Review of a minibinder against a phospholipase-like protein of the NPAAA clade

The binder covered a mostly helical surface of its target, a phospholipase-like protein from the NPAAA clade. Methionine, leucine and phenylalanine side chains formed a hydrophobic patch there, bordered by loops and charged residues.

Target sequence: MVGHQSSLFSLDLTKMVNMWDNEGDDEVNSIGQSPPMETVEGYQVKPEYVPILRKVFTKYGDVFKNSLVSTMTFRSMLLEMICHMISDLLDKNLDRISENELHNMIALANEIKNMKVNIEWLHIRLEEILEARQNLKQSGKLKEKKDSNKKVIETVKRELEECEAKKKALTAMLQSICDKETACKETLAIAEDESIKIDETVTYAKTKVRRFFKCSLVDGLL

Starting binder, 65 residues: MSKKEKKKKKKKKEKMLKDFKRTFRFFQRFLDELKKSGEDEDVISLLRNALYQYARIRLKAIKKF

The binder began with two helices and their connecting loop laid against this surface. All structures and effects on binding described here were computed, and none was measured. Each round mutated the baseline, meaning the best design up to that point. Mutated positions always belong to the binder.

Round 1. This round examined F30A, which removed a helix 1 ring resting on target T73 and F74. Predicted binding was enhanced, and the mutation entered the baseline. The alanine only grazed the same residues, suggesting that the ring had been too bulky for the helix to settle well.

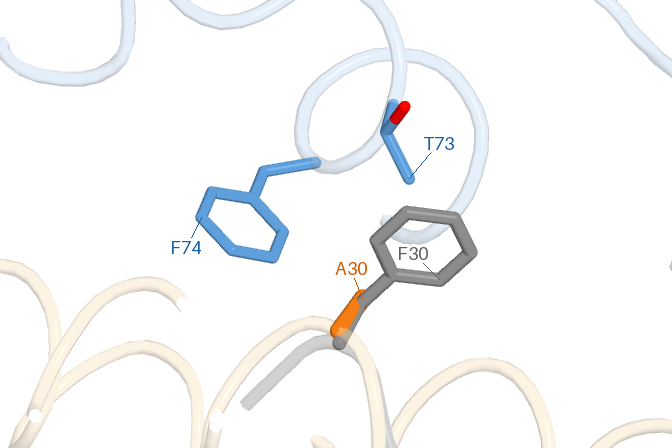
F30A beside target T73 and F74, with the old side chain in gray, the new one in orange and target residues in blue. Dashes in these pictures mark polar contacts in a single prediction; the description keeps to bonds found in a majority of the models.

Round 2. Y54F removed the hydroxyl from a helix 2 tyrosine that hydrogen-bonded to target E80 and lay against E80, M81, H84 and L108. Modelled binding went down sharply, and the mutation was dropped. The binder took a different pose, leaving F54 without a stable contact. The hydroxyl may have helped hold this particular baseline in place.

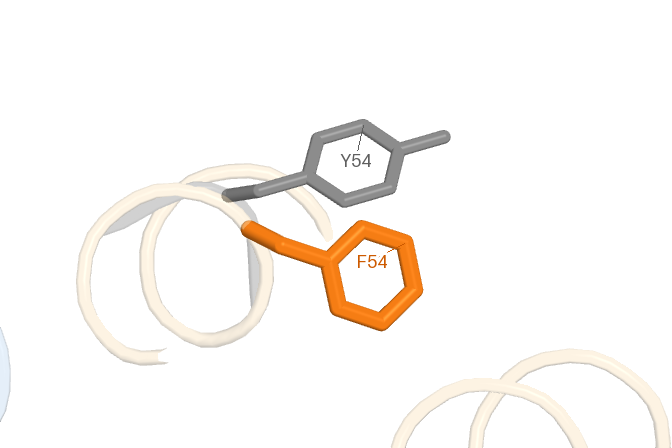
Y54F, with the old binder laid onto the new pose and no target residue near enough to draw.

Round 3. T23V, R58M and L59M came together. T23 had hydrogen-bonded to target K46, and L59 had touched target M16. R58 had formed a salt bridge with target E80 and touched H84, close to the like charge of K46. Swapping them in left a much weaker predicted binder, and none was kept. V23 lost contact, M58 retained only target H84, and M59 added target W20. Binder Y54 also lost its hydrogen bond. The missing polar pairings were a plausible cause, though no mutation was isolated.

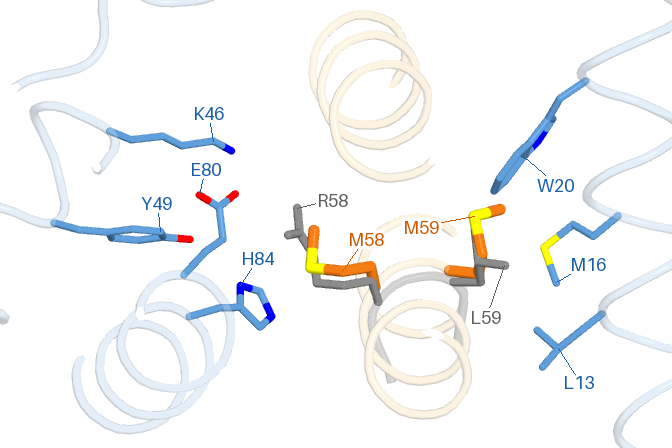
R58M and L59M with target M16, W20, K46, E80 and H84.

Round 4. R22F replaced a helix 1 arginine that hydrogen-bonded to the backbone of target S34 and touched P35. Computed binding afterwards was about the same, so the baseline stood. The ring lay along target Q33, S34 and P35, perhaps trading a hydrogen bond for packing of similar value.

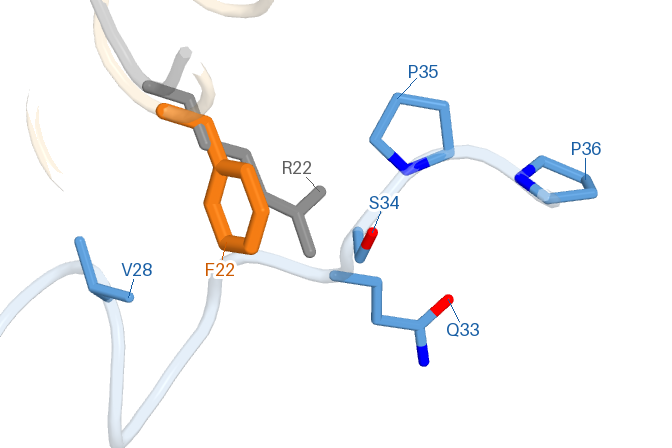
R22F with target V28 and Q33 through P36.

Round 5. Here R29S, L51I and Y52M were examined. R29 in helix 1 had brushed target G32, while L51 and Y52 in helix 2 had met target M81 and L13, respectively. Predicted binding was essentially unaffected, and the set was dropped. S29 made no lasting contact, I51 added target L13, and M52 added target M16. These gains may have been offset as binder K21 and F24 came off target W20.

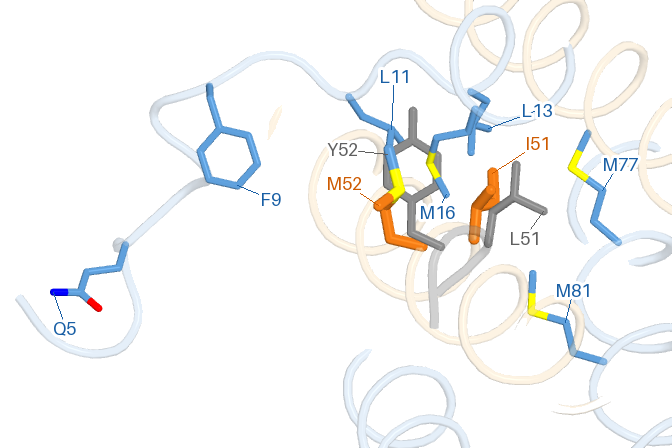
Y52M and L51I with target F9, L13, M16, M77 and M81.

Round 6. E14K, F27Y and L51H involved both helices. E14 had no regular partner, F27 had rested on target M77 and E80, and L51 on target M81. Modelled binding went up, and all three joined F30A in the baseline. K14 stayed off the interface, Y27 met target T73 and M77, and H51 met M77. Binder N49 gained a hydrogen bond to target S6. The more polar rings may have suited the surroundings of M77, but the credit could not be divided.

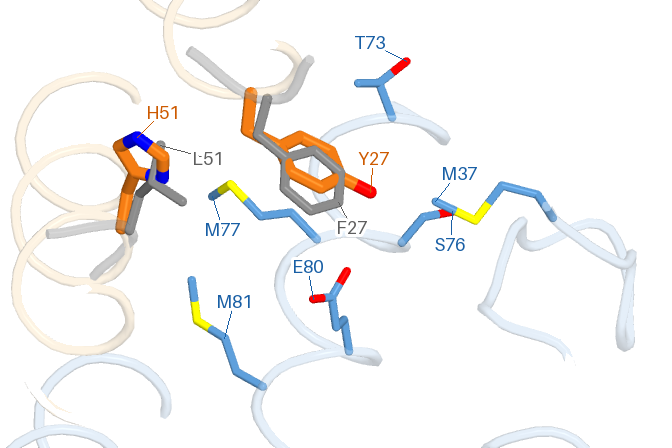
F27Y and L51H with target T73, M77, E80 and M81.

Round 7. F20L, L31I and A50M changed residues that had, respectively, grazed target V17, touched F74 and touched M81. The swap left a far weaker binder in the model and was rejected. L20 reached target M16, and I31 stayed on F74. M50 extended among target L78, M81, L108, E111, I112 and M115. Despite this wider contact, methionine may have crowded a site that fitted alanine, although the other mutations could have contributed.

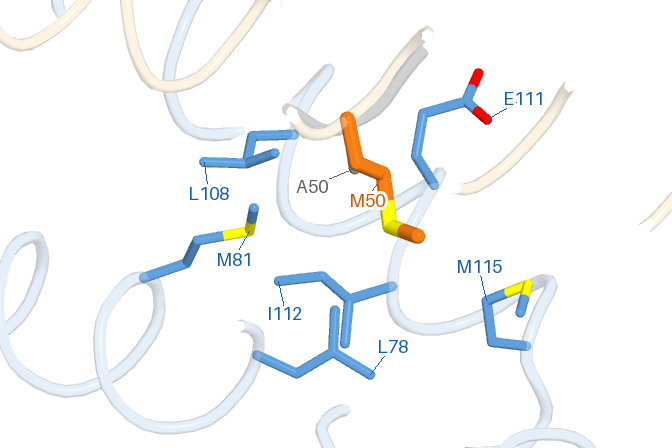
A50M among target L78, M81, L108, E111, I112 and M115.

Round 8. S45R altered a helix 2 serine with no consistent target contact. Expected binding afterwards was about the same, and serine stayed. The arginine found no partner either, which probably explained the indifference.

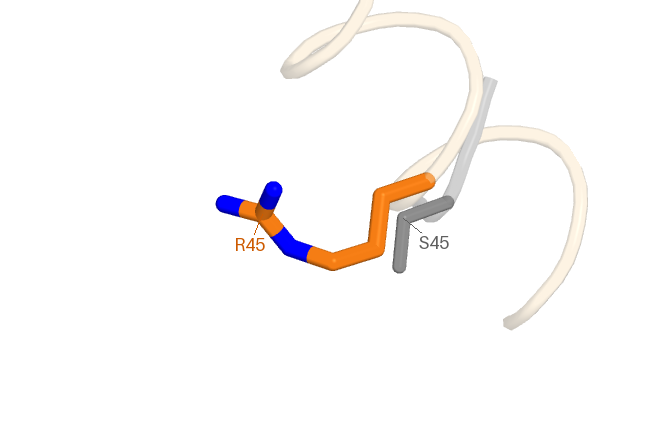
S45R, with no target residue near enough to draw.

Round 9. This round examined F26Y, at a helix 1 ring lying on target P35. Predicted binding was practically unaffected, and the baseline held. The tyrosine kept that contact and added target S34. Either ring apparently served against the proline.

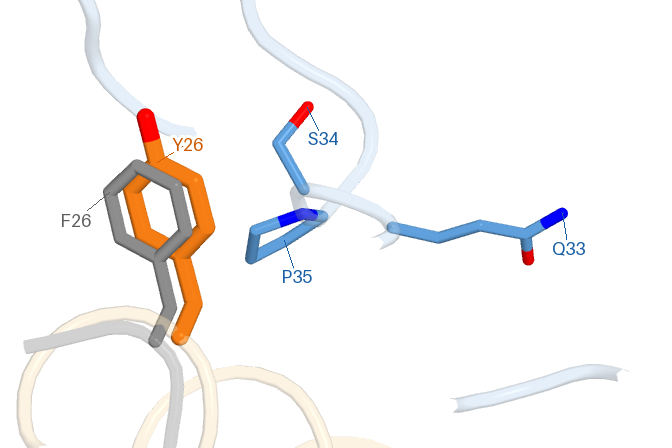
F26Y beside target Q33, S34 and P35.

Round 10. F26Y returned with V43Y and L46R in helix 2. F26 had touched target P35, V43 target L68 and V69, and L46 target M115. Computed binding stayed roughly level, and nothing was carried forward. Y26 again added target S34, Y43 kept only V69, and R46 still met M115, presumably through its aliphatic stem. Binder E39 lost its hydrogen bonds to target S70 without evident net cost.

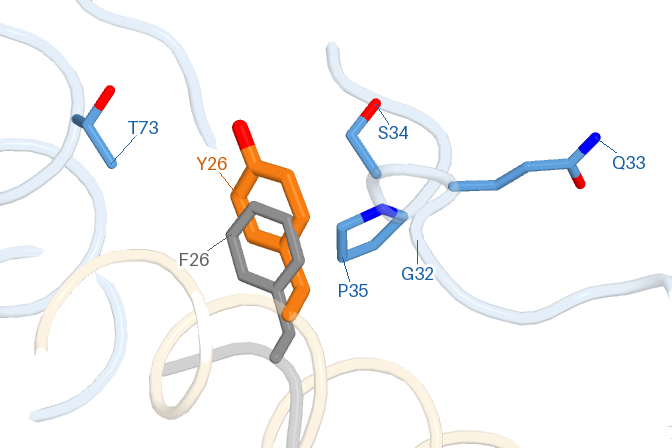
F26Y with target G32 through P35 and T73.

Round 11. Y54F was tried on the current baseline, where Y54 still hydrogen-bonded to target E80 and lay against E80, M81, H84 and L108. Swapping it in left an about equally good predicted binder, and tyrosine was retained. This time the ring kept its packing. The mutations from round 6 may have made the pose less dependent on the hydroxyl.

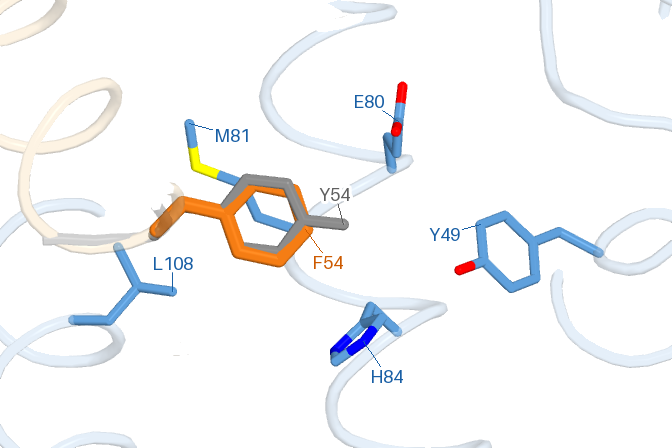
Y54F with target Y49, E80, M81, H84 and L108.

Round 12. F20L, A50M and Y54F were combined. F20 had skimmed target V17, A50 had touched target M81, and Y54 had the partners just described. Modelled binding afterwards was weaker, and the set was discarded. The pose shifted: L20 met target W20, M50 pressed among target L78, M81, L108, E111 and M115, and F54 lost target L108 along with the hydrogen bond. Crowding at position 50 again seemed likely, but A50M was never separated from F20L.

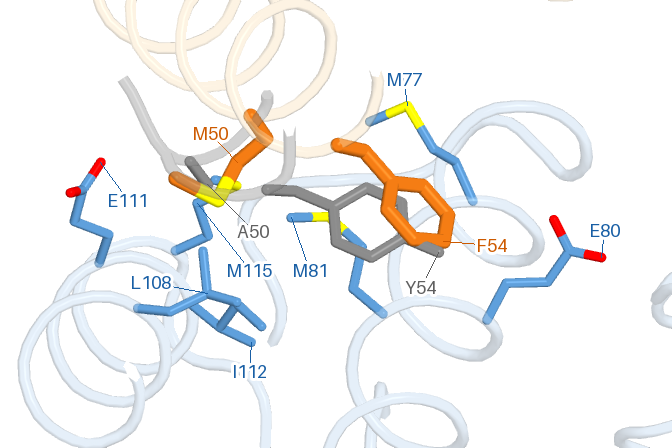
A50M and Y54F with target E80, M81, L108, E111 and M115.

Round 13. Here Q53M was examined. This helix 2 glutamine had touched target A107, L108 and E111, hydrogen-bonding to E111 and the L108 backbone. Predicted binding was largely unaffected, so glutamine stayed. Methionine still lay against target L108 and E111, suggesting that nonpolar contact could stand in for those bonds.

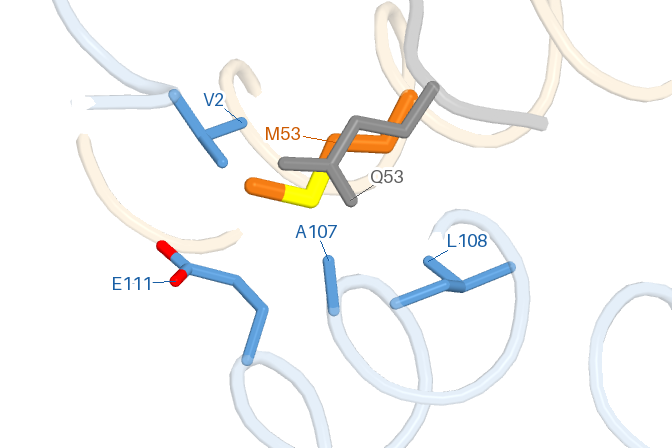
Q53M with target V2, A107, L108 and E111.

Round 14. V43Y, now alone, replaced the valine against target L68 and V69. Computed binding stayed about where it was, and the baseline was kept. As in round 10, Y43 touched only target V69, binder E39 lost its bonds to target S70, and binder L34 gained target F74. These changes may have balanced out.

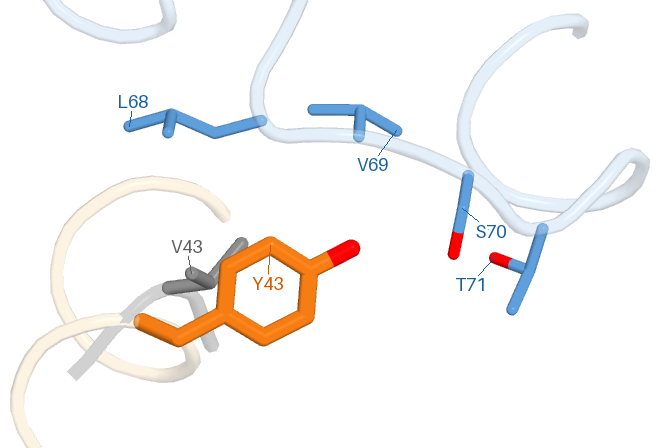
V43Y beside target L68, V69, S70 and T71.

Round 15. Q28S shortened a helix 1 residue in glancing contact with target T14. The swap left a binder predicted to be about as good, and it was not adopted. Serine made no persistent contact, and binder R25 lost its salt bridge to target D21. Neither interaction appeared to contribute much.

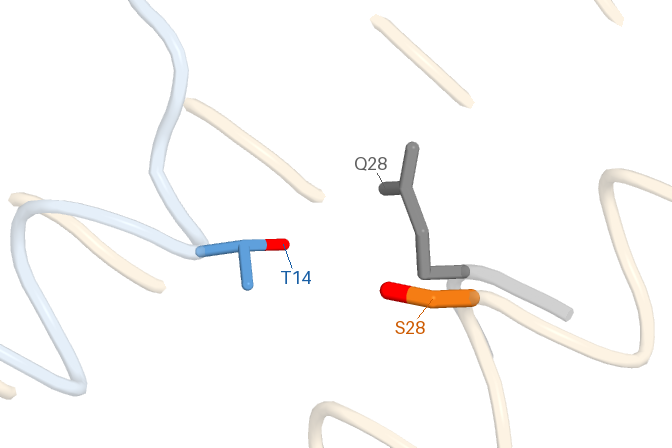
Q28S near target T14.

Round 16. F24H, E39F and R56K came together. F24 had touched target V17, and R56 target F9. E39, in the binder's loop, had lain against target V69, S70, T71 and F74, hydrogen-bonding to the side chains and backbone of S70 and T71. Expected binding afterwards was weaker, and the baseline stood. H24 moved to target L13 and K56 to target M16, while F39 had no stable partner. The contacts did not reveal which mutation was responsible.

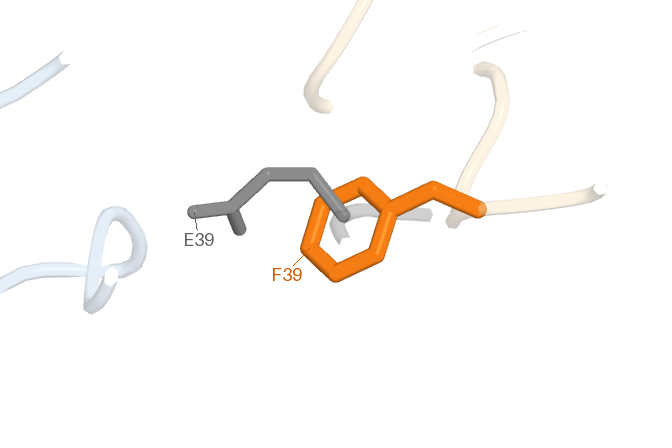
E39F, with the old binder laid onto the new pose and no target residue near enough to draw.

Round 17. This round examined E39A, removing the same glutamate from target V69, S70, T71 and F74. Predicted binding was essentially unaffected, and E39 stayed. Alanine lost all those contacts, while binder L34 gained target F74 and binder L46 gained target N114. Losing the glutamate's bonds therefore seemed insufficient to explain round 16, which pointed instead to the added phenylalanine, F24H, R56K or their combination.

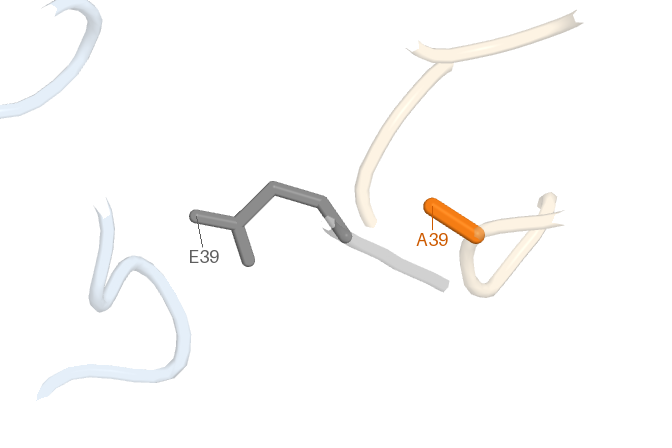
E39A, with the old binder laid onto the new pose and no target residue near enough to draw.

The best design was the baseline from round 6, carrying E14K, F27Y, F30A and L51H. Its predicted binding was far better than that of the start, and its interface was modelled with confidence.

Final binder: MSKKEKKKKKKKKKKMLKDFKRTFRFYQRALDELKKSGEDEDVISLLRNAHYQYARIRLKAIKKF

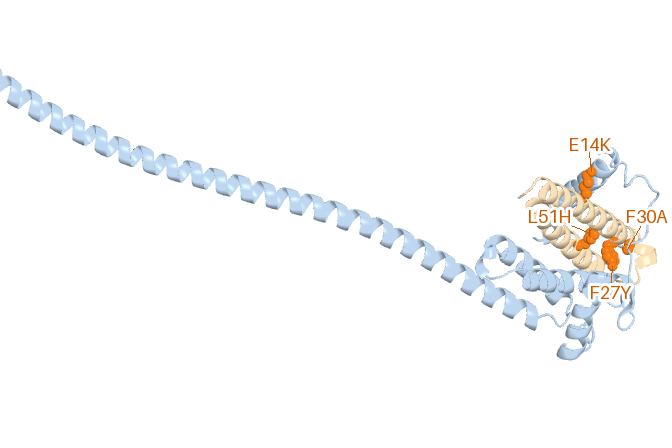
The whole final complex, with the target in pale blue, the binder in pale orange and side chains that differ from the start as orange spheres.

Overall, the predictions favored a hydrophobic center, with binder L31, I44 and L47 gathered around target F74 and L47 also reaching target M77, L78 and M115. Beside it, an aromatic ring at binder position 54 covered target M81, H84 and L108, and binder R58 paired with target E80. Of these positions, only 54 was varied alone, and tyrosine was the safer choice because phenylalanine was tolerated on one baseline but very costly on another. The predictions also favored a small side chain at binder position 30 and, as a set with K14, the polar rings Y27 and H51 against target M77.

Binder positions 22, 26, 28, 39, 43, 45 and 53 each accepted a substitution with little predicted effect, even where hydrogen bonds were lost. The combinations to avoid were a bulky residue at 50 together with F20L, nonpolar replacements for T23 and R58 together with L59M, and F24H with E39F and R56K.